# Mutating a minibinder against DNA protection during starvation protein 2

The target is DNA protection during starvation protein 2.

Target sequence: MKTNIGLKDDVRQQITDKLAKLLADEFVLYTKTRNAHYNVEGIDFHSMHLFFQSQYEAIIVDVDAIAERIRHLGHYAPSSLKEYLALTQLSESRDNQGNDSASWIKDLCKDHEAIIIYLRENIDAIDDMHDQGTADFLTGLLEKHEEAAWMLRAHIK

Starting binder: SDDEDERERQIRFLKYFLAWLKRQAREARRKIDDDPGDDAARAYYRRLLEQIAAVRAMLAELQ

Predicted starting complex, target first:
Amino acid sequence: MKTNIGLKDDVRQQITDKLAKLLADEFVLYTKTRNAHYNVEGIDFHSMHLFFQSQYEAIIVDVDAIAERIRHLGHYAPSSLKEYLALTQLSESRDNQGNDSASWIKDLCKDHEAIIIYLRENIDAIDDMHDQGTADFLTGLLEKHEEAAWMLRAHIK
Amino acid sequence: SDDEDERERQIRFLKYFLAWLKRQAREARRKIDDDPGDDAARAYYRRLLEQIAAVRAMLAELQ
């Protein structure tokens, strides 16, 4: 049955394209946060091991939610690692070579900030396309990422 | 002392982390209340409660 929710086909496709890039970013961030969880070293290992785990467990909830939103718009969500790597703005390369918590935190904070900027740019655009539901959904994600970035910055101060 | 400063830094971070976990748990609880059949939200909520308990234990050992 064709999707008929008061948005034209080309509008739903444009919104889906924006969400697909976000989904790729979130999945790559999830993977990078798992990497930090697996490989962190130092005197603060126990707390940081748990912290990075809590972070990627929160991110995967958001990954699922974004994919479901794409499905609600009547499109299939991208679901392969190849697609994610082609779409993401994030780099898997590390600027910092160390396995101490600060090195991991600096890399992850930059990724959260990149996603924050992307979200901020697209919330107004999607609202202007009259998809208030997606704009509201993204506003919630924006708050989550701003809080995560703040908490990461607080650890190294 | 450097050791006292590091202990205080760890306590401060763990308090922030605990506060964040509590906010996530409240959000997950609201999702369960809005859709009682959401098993994924229920599972995540249980994980958050486990993480809260772990952070509280870490704080107790440092304080």

All structures and binding outcomes here are computed predictions, not measurements.

## Step 1: Lysine in place of Tyr44

With lysine in place of Tyr44, predicted binding is weaker than for the starting design, which remains the reference. From the binder's second helix, tyrosine lies against target Glu57, Ala58 and Val61. Lysine could in principle pair with the glutamate, but it makes no lasting contact. This partly nonpolar patch probably suits a broad ring better than a flexible, charged chain.

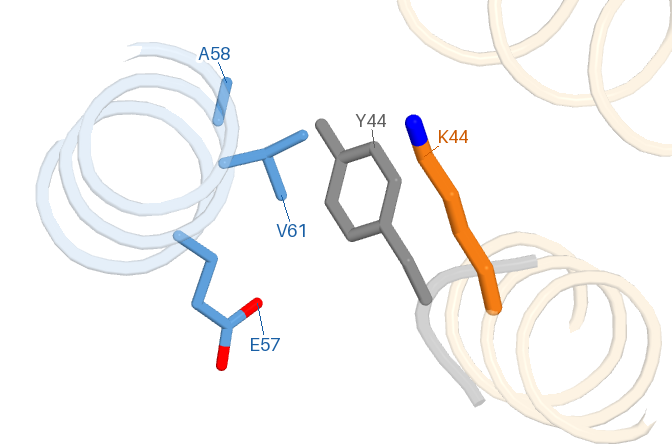
Lysine (orange) in place of Tyr44 (gray), with target Glu57, Ala58 and Val61 (blue). Each close-up shows one of several predicted models, with close polar atoms joined by dashes; some don't hold up in repeat predictions, and the text doesn't count them.

## Step 2: Leucine in place of Phe17

Leucine in place of Phe17, on the first helix, comes out ahead in the prediction and becomes part of the reference. Phenylalanine touches target Leu50, Phe51 and Ser54, whereas leucine keeps only Phe51. Some neighboring contacts disappear, but binder Leu14 now reaches target Ser47, and binder Glu6 meets target Ile43, albeit near the similarly charged Asp44. A smaller hydrophobic side chain may let the helix settle more favorably.

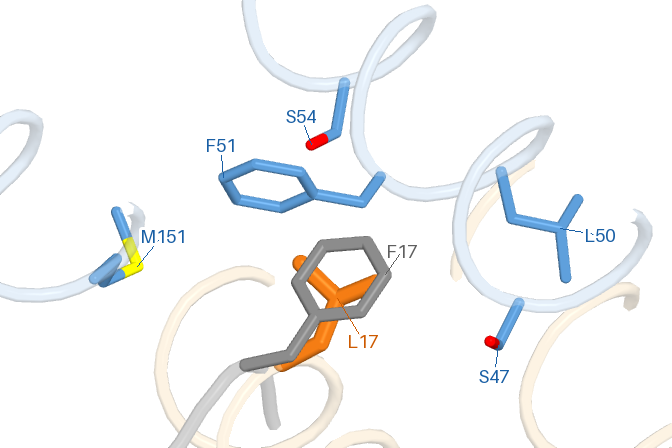
Leucine in place of Phe17, with target Ser47, Leu50, Phe51, Ser54 and Met151.

## Step 3: Methionine in place of Asp2

Methionine in place of Asp2 leaves predicted binding about the same and is not kept. At the beginning of the first helix, neither side chain engages the target steadily, which likely explains why losing the charge matters little.

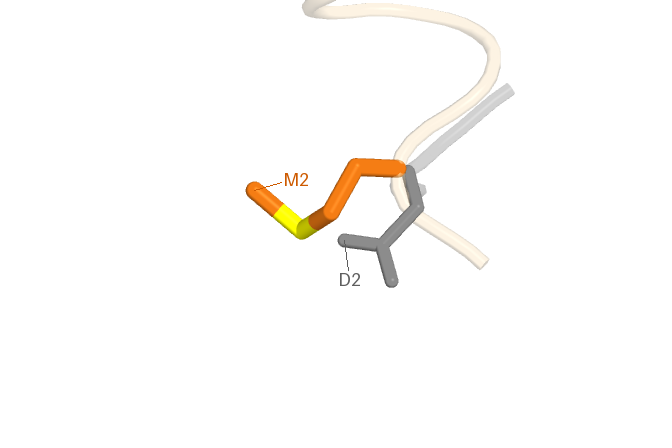
Methionine in place of Asp2, with no target residue near enough to show.

## Step 4: Lysine in place of Arg9

The prediction hardly moves with lysine in place of Arg9, so arginine stays. Both first-helix side chains are positively charged and merely graze target Lys157, apparently leaving little to gain or lose.

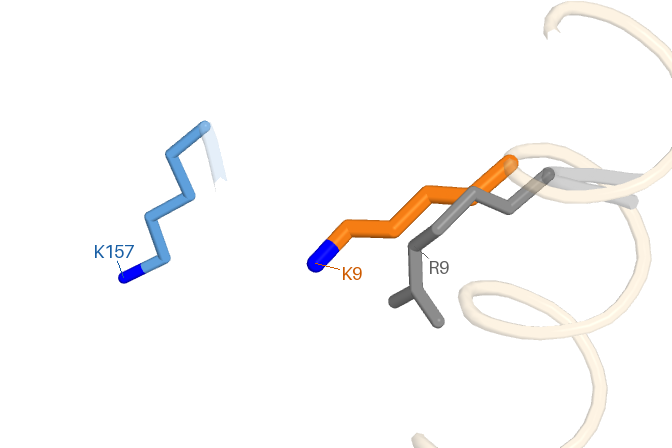
Lysine in place of Arg9, with target Lys157.

## Step 5: Lysine in place of Leu17

Predicted binding is far weaker with lysine in place of Leu17, and the reference keeps leucine. Leucine rests against target Phe51, while the mutant cannot be placed reliably on the target. Its contacts are therefore unknown, but the cost of burying a charge at a hydrophobic site is a plausible cause.

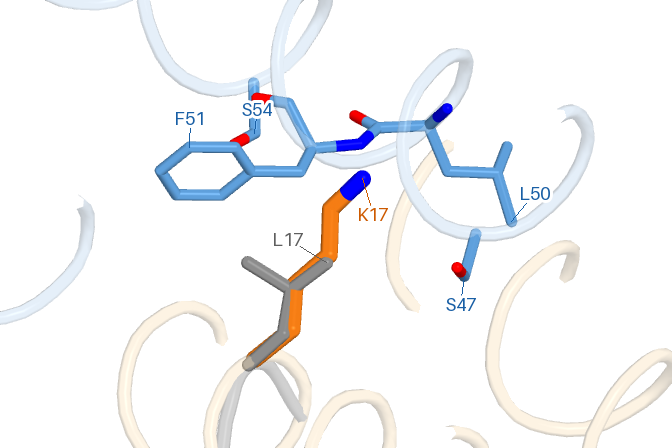
Lysine in place of Leu17, overlaid on the reference pose, with target Ser47, Leu50, Phe51 and Ser54.

## Step 6: Proline in place of Gln51

Proline in place of Gln51 falls far behind in the prediction and is discarded. Glutamine sits against target Ser54, whereas proline only brushes Leu50. Binder Tyr16 also loses its hydrogen bond to target Glu147 and its contact with Met151. Proline lacks the backbone hydrogen needed for helical hydrogen bonding, so it probably distorts the second helix and disturbs the wider fit.

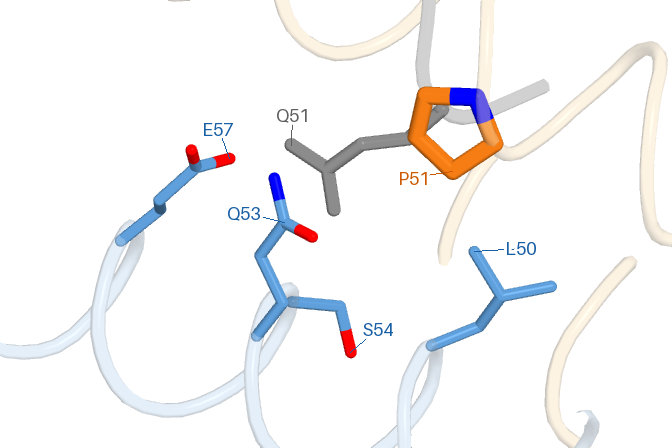
Proline in place of Gln51, with target Leu50, Gln53, Ser54 and Glu57.

## Step 7: Methionine in place of Phe13

Methionine in place of Phe13 makes predicted binding much weaker, and the reference stands. Both first-helix residues touch target Phe51 and His155, so these partners alone do not explain the drop. Elsewhere, binder Tyr16 loses target Glu147 and Met151, and binder Tyr44 loses target Ala58. A rigid ring may seat the binder in a way that flexible methionine cannot.

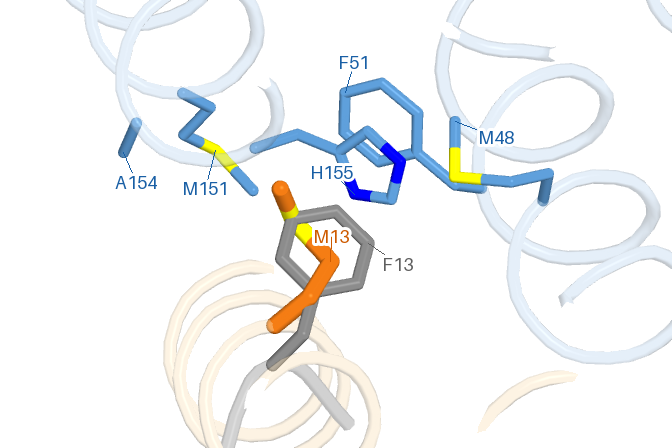
Methionine in place of Phe13, with target Met48, Phe51, Met151, Ala154 and His155.

## Step 8: Phenylalanine in place of Trp20

With phenylalanine in place of Trp20, the design comes out far behind in the prediction and is dropped. This first-helix tryptophan lies against target Glu147 and Met151 and hydrogen-bonds to the glutamate. Phenylalanine touches target Ser54 and Met151, but its ring has no hydrogen-bond donor. Binder Glu6 and Gln10 also leave the target's Ile43–Asp44 loop. Both the missing bond and the smaller ring may contribute.

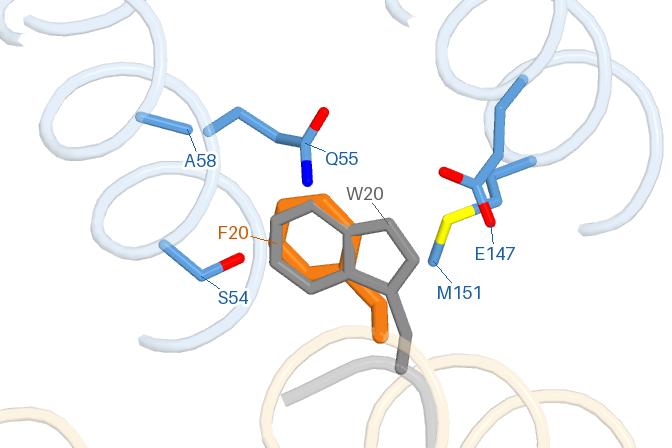
Phenylalanine in place of Trp20, with target Ser54, Gln55, Ala58, Glu147 and Met151.

## Step 9: Tryptophan in place of Arg47

Tryptophan in place of Arg47 gives far weaker predicted binding and is not adopted. Arginine reaches from the second helix to form a salt bridge with target Glu57. The mutant has no dependable bound position, so one can only infer that lost charge pairing, added bulk or both are responsible.

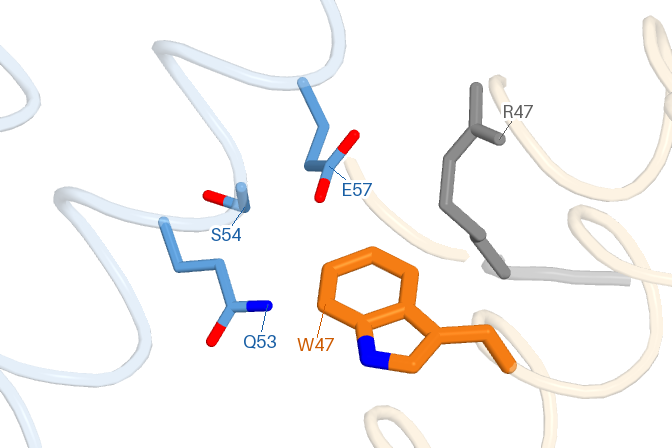
Tryptophan in place of Arg47, with target Gln53, Ser54 and Glu57.

## Step 10: Phenylalanine in place of Arg23

Phenylalanine in place of Arg23 comes out behind in the prediction, so arginine remains. On the first helix, arginine forms a salt bridge with target Glu147, while phenylalanine finds no stable partner. An uncharged ring presumably offers this acidic site little.

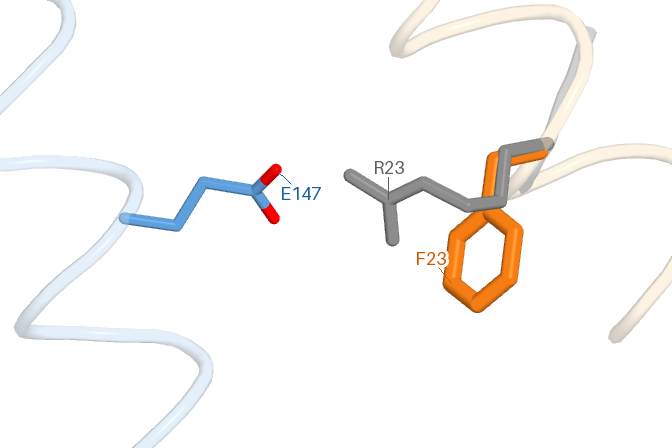
Phenylalanine in place of Arg23, with target Glu147.

## Step 11: Glycine in place of Gln51

Predicted binding is weaker with glycine in place of Gln51, and the reference is unchanged. As with proline, contact with target Ser54 gives way to a faint touch on Leu50, and binder Tyr16 loses target Glu147 and Met151. Glycine tends to loosen a helix whereas proline can kink it, which may explain the milder penalty here.

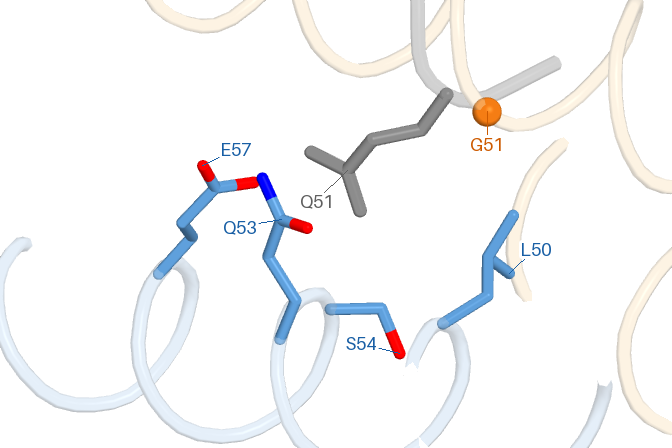
Glycine in place of Gln51, with target Leu50, Gln53, Ser54 and Glu57.

## Step 12: Isoleucine in place of Met58

Isoleucine in place of Met58 makes predicted binding stronger and is carried into the new reference. Near the end of the second helix, methionine touches target His46, while isoleucine reaches both His46 and Leu50. Its branched hydrocarbon may fit the leucine more snugly. Binder Gln51 loses target Ser54 despite the gain, suggesting that the earlier penalties at position 51 owe more to helix stability than to that contact.

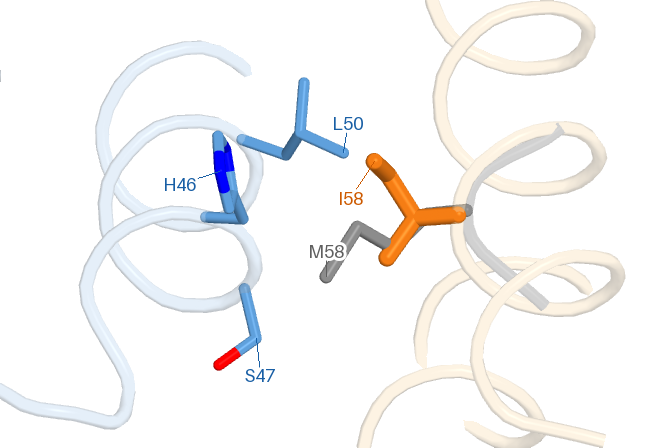
Isoleucine in place of Met58, with target His46, Ser47 and Leu50.

## Step 13: Lysine in place of Ala54

Lysine in place of Ala54 is roughly level with the reference in the prediction and is not kept. Either second-helix residue contacts target Leu50. Lysine's hydrocarbon stem may stand in for alanine while its charge stays in water.

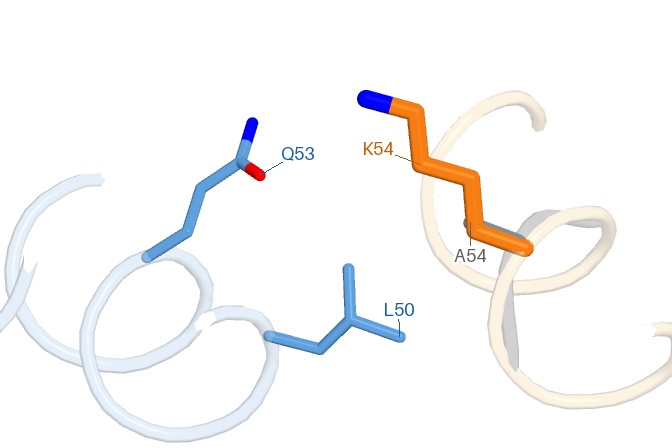
Lysine in place of Ala54, with target Leu50 and Gln53.

## Step 14: Isoleucine in place of Phe13

With isoleucine in place of Phe13, predicted binding is far weaker, so phenylalanine stays. In the current reference, the ring nestles among target Met48, Phe51 and His155. Isoleucine retains only His155, and new contacts from binder Gln10 to target Ile43 and Ser47 do not compensate. Together with the methionine result, this suggests that the site needs an aromatic shape as well as hydrophobicity.

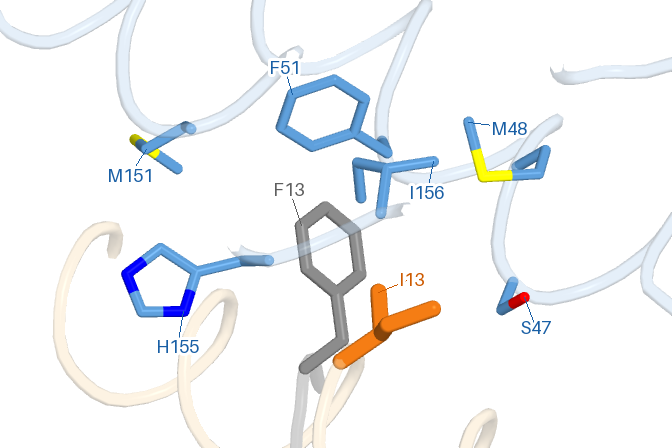
Isoleucine in place of Phe13, with target Ser47, Met48, Phe51, Met151, His155 and Ile156.

## Step 15: Glutamate in place of Gln10

Glutamate in place of Gln10 makes little difference to predicted binding and is set aside. On the first helix, glutamine touches target Asp44, whereas glutamate hydrogen-bonds to Ser47. Binder Glu6 leaves target Ile43 and the like-charged Asp44, and binder Arg9 loses a hydrogen bond to the backbone of target His155. The gains and losses may cancel.

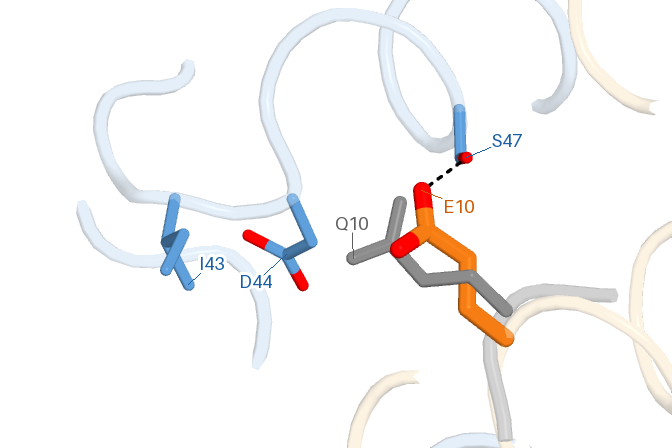
Glutamate in place of Gln10, with target Ile43, Asp44 and Ser47.

## Step 16: Lysine in place of Arg9

Lysine in place of Arg9, now tested alongside Ile58, comes out about even in the prediction and is not retained. Here arginine hydrogen-bonds to the backbone of target His155, while lysine only skims His155 and Ile156. That bond appears to contribute little.

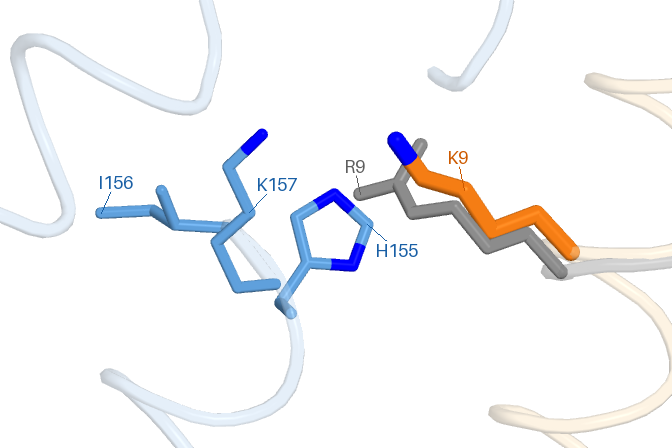
Lysine in place of Arg9, with target His155, Ile156 and Lys157.

## The resulting design

The best design carries leucine in place of Phe17 and isoleucine in place of Met58. Its predicted binding is far stronger than the starting design's, and its interface is modeled with confidence.

Final binder: SDDEDERERQIRFLKYLLAWLKRQAREARRKIDDDPGDDAARAYYRRLLEQIAAVRAILAELQ

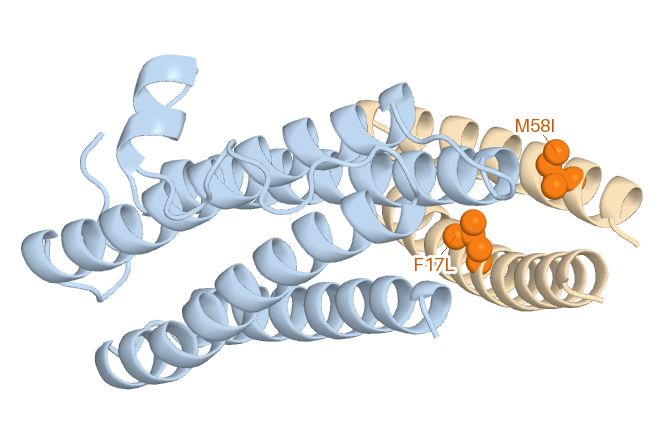
The final complex, with the target pale blue, the binder pale orange, and binder Leu17 and Ile58 as orange spheres.

## What this target wants from a binder

On the binder's first helix, the predictions favor an aromatic ring at position 13 against target Met48, Phe51 and His155, and a compact hydrophobic leucine at 17 against Phe51. Target Glu147 is best served by tryptophan at binder position 20 and arginine at 23. Binder Tyr16 also hydrogen-bonds there, although no mutation tests it directly.

On the second helix, they favor tyrosine at 44 across target Glu57, Ala58 and Val61, arginine at 47 paired with Glu57, and isoleucine at 58 against His46 and Leu50. Binder positions 2, 9, 10 and 54 tolerate the mutations tried without benefiting.

The predictions argue against lysine at binder positions 17 or 44, nonaromatic replacements at 13, a smaller ring lacking a hydrogen-bond donor at 20, aromatic rings replacing the arginines at 23 and 47, and helix-breaking residues at 51.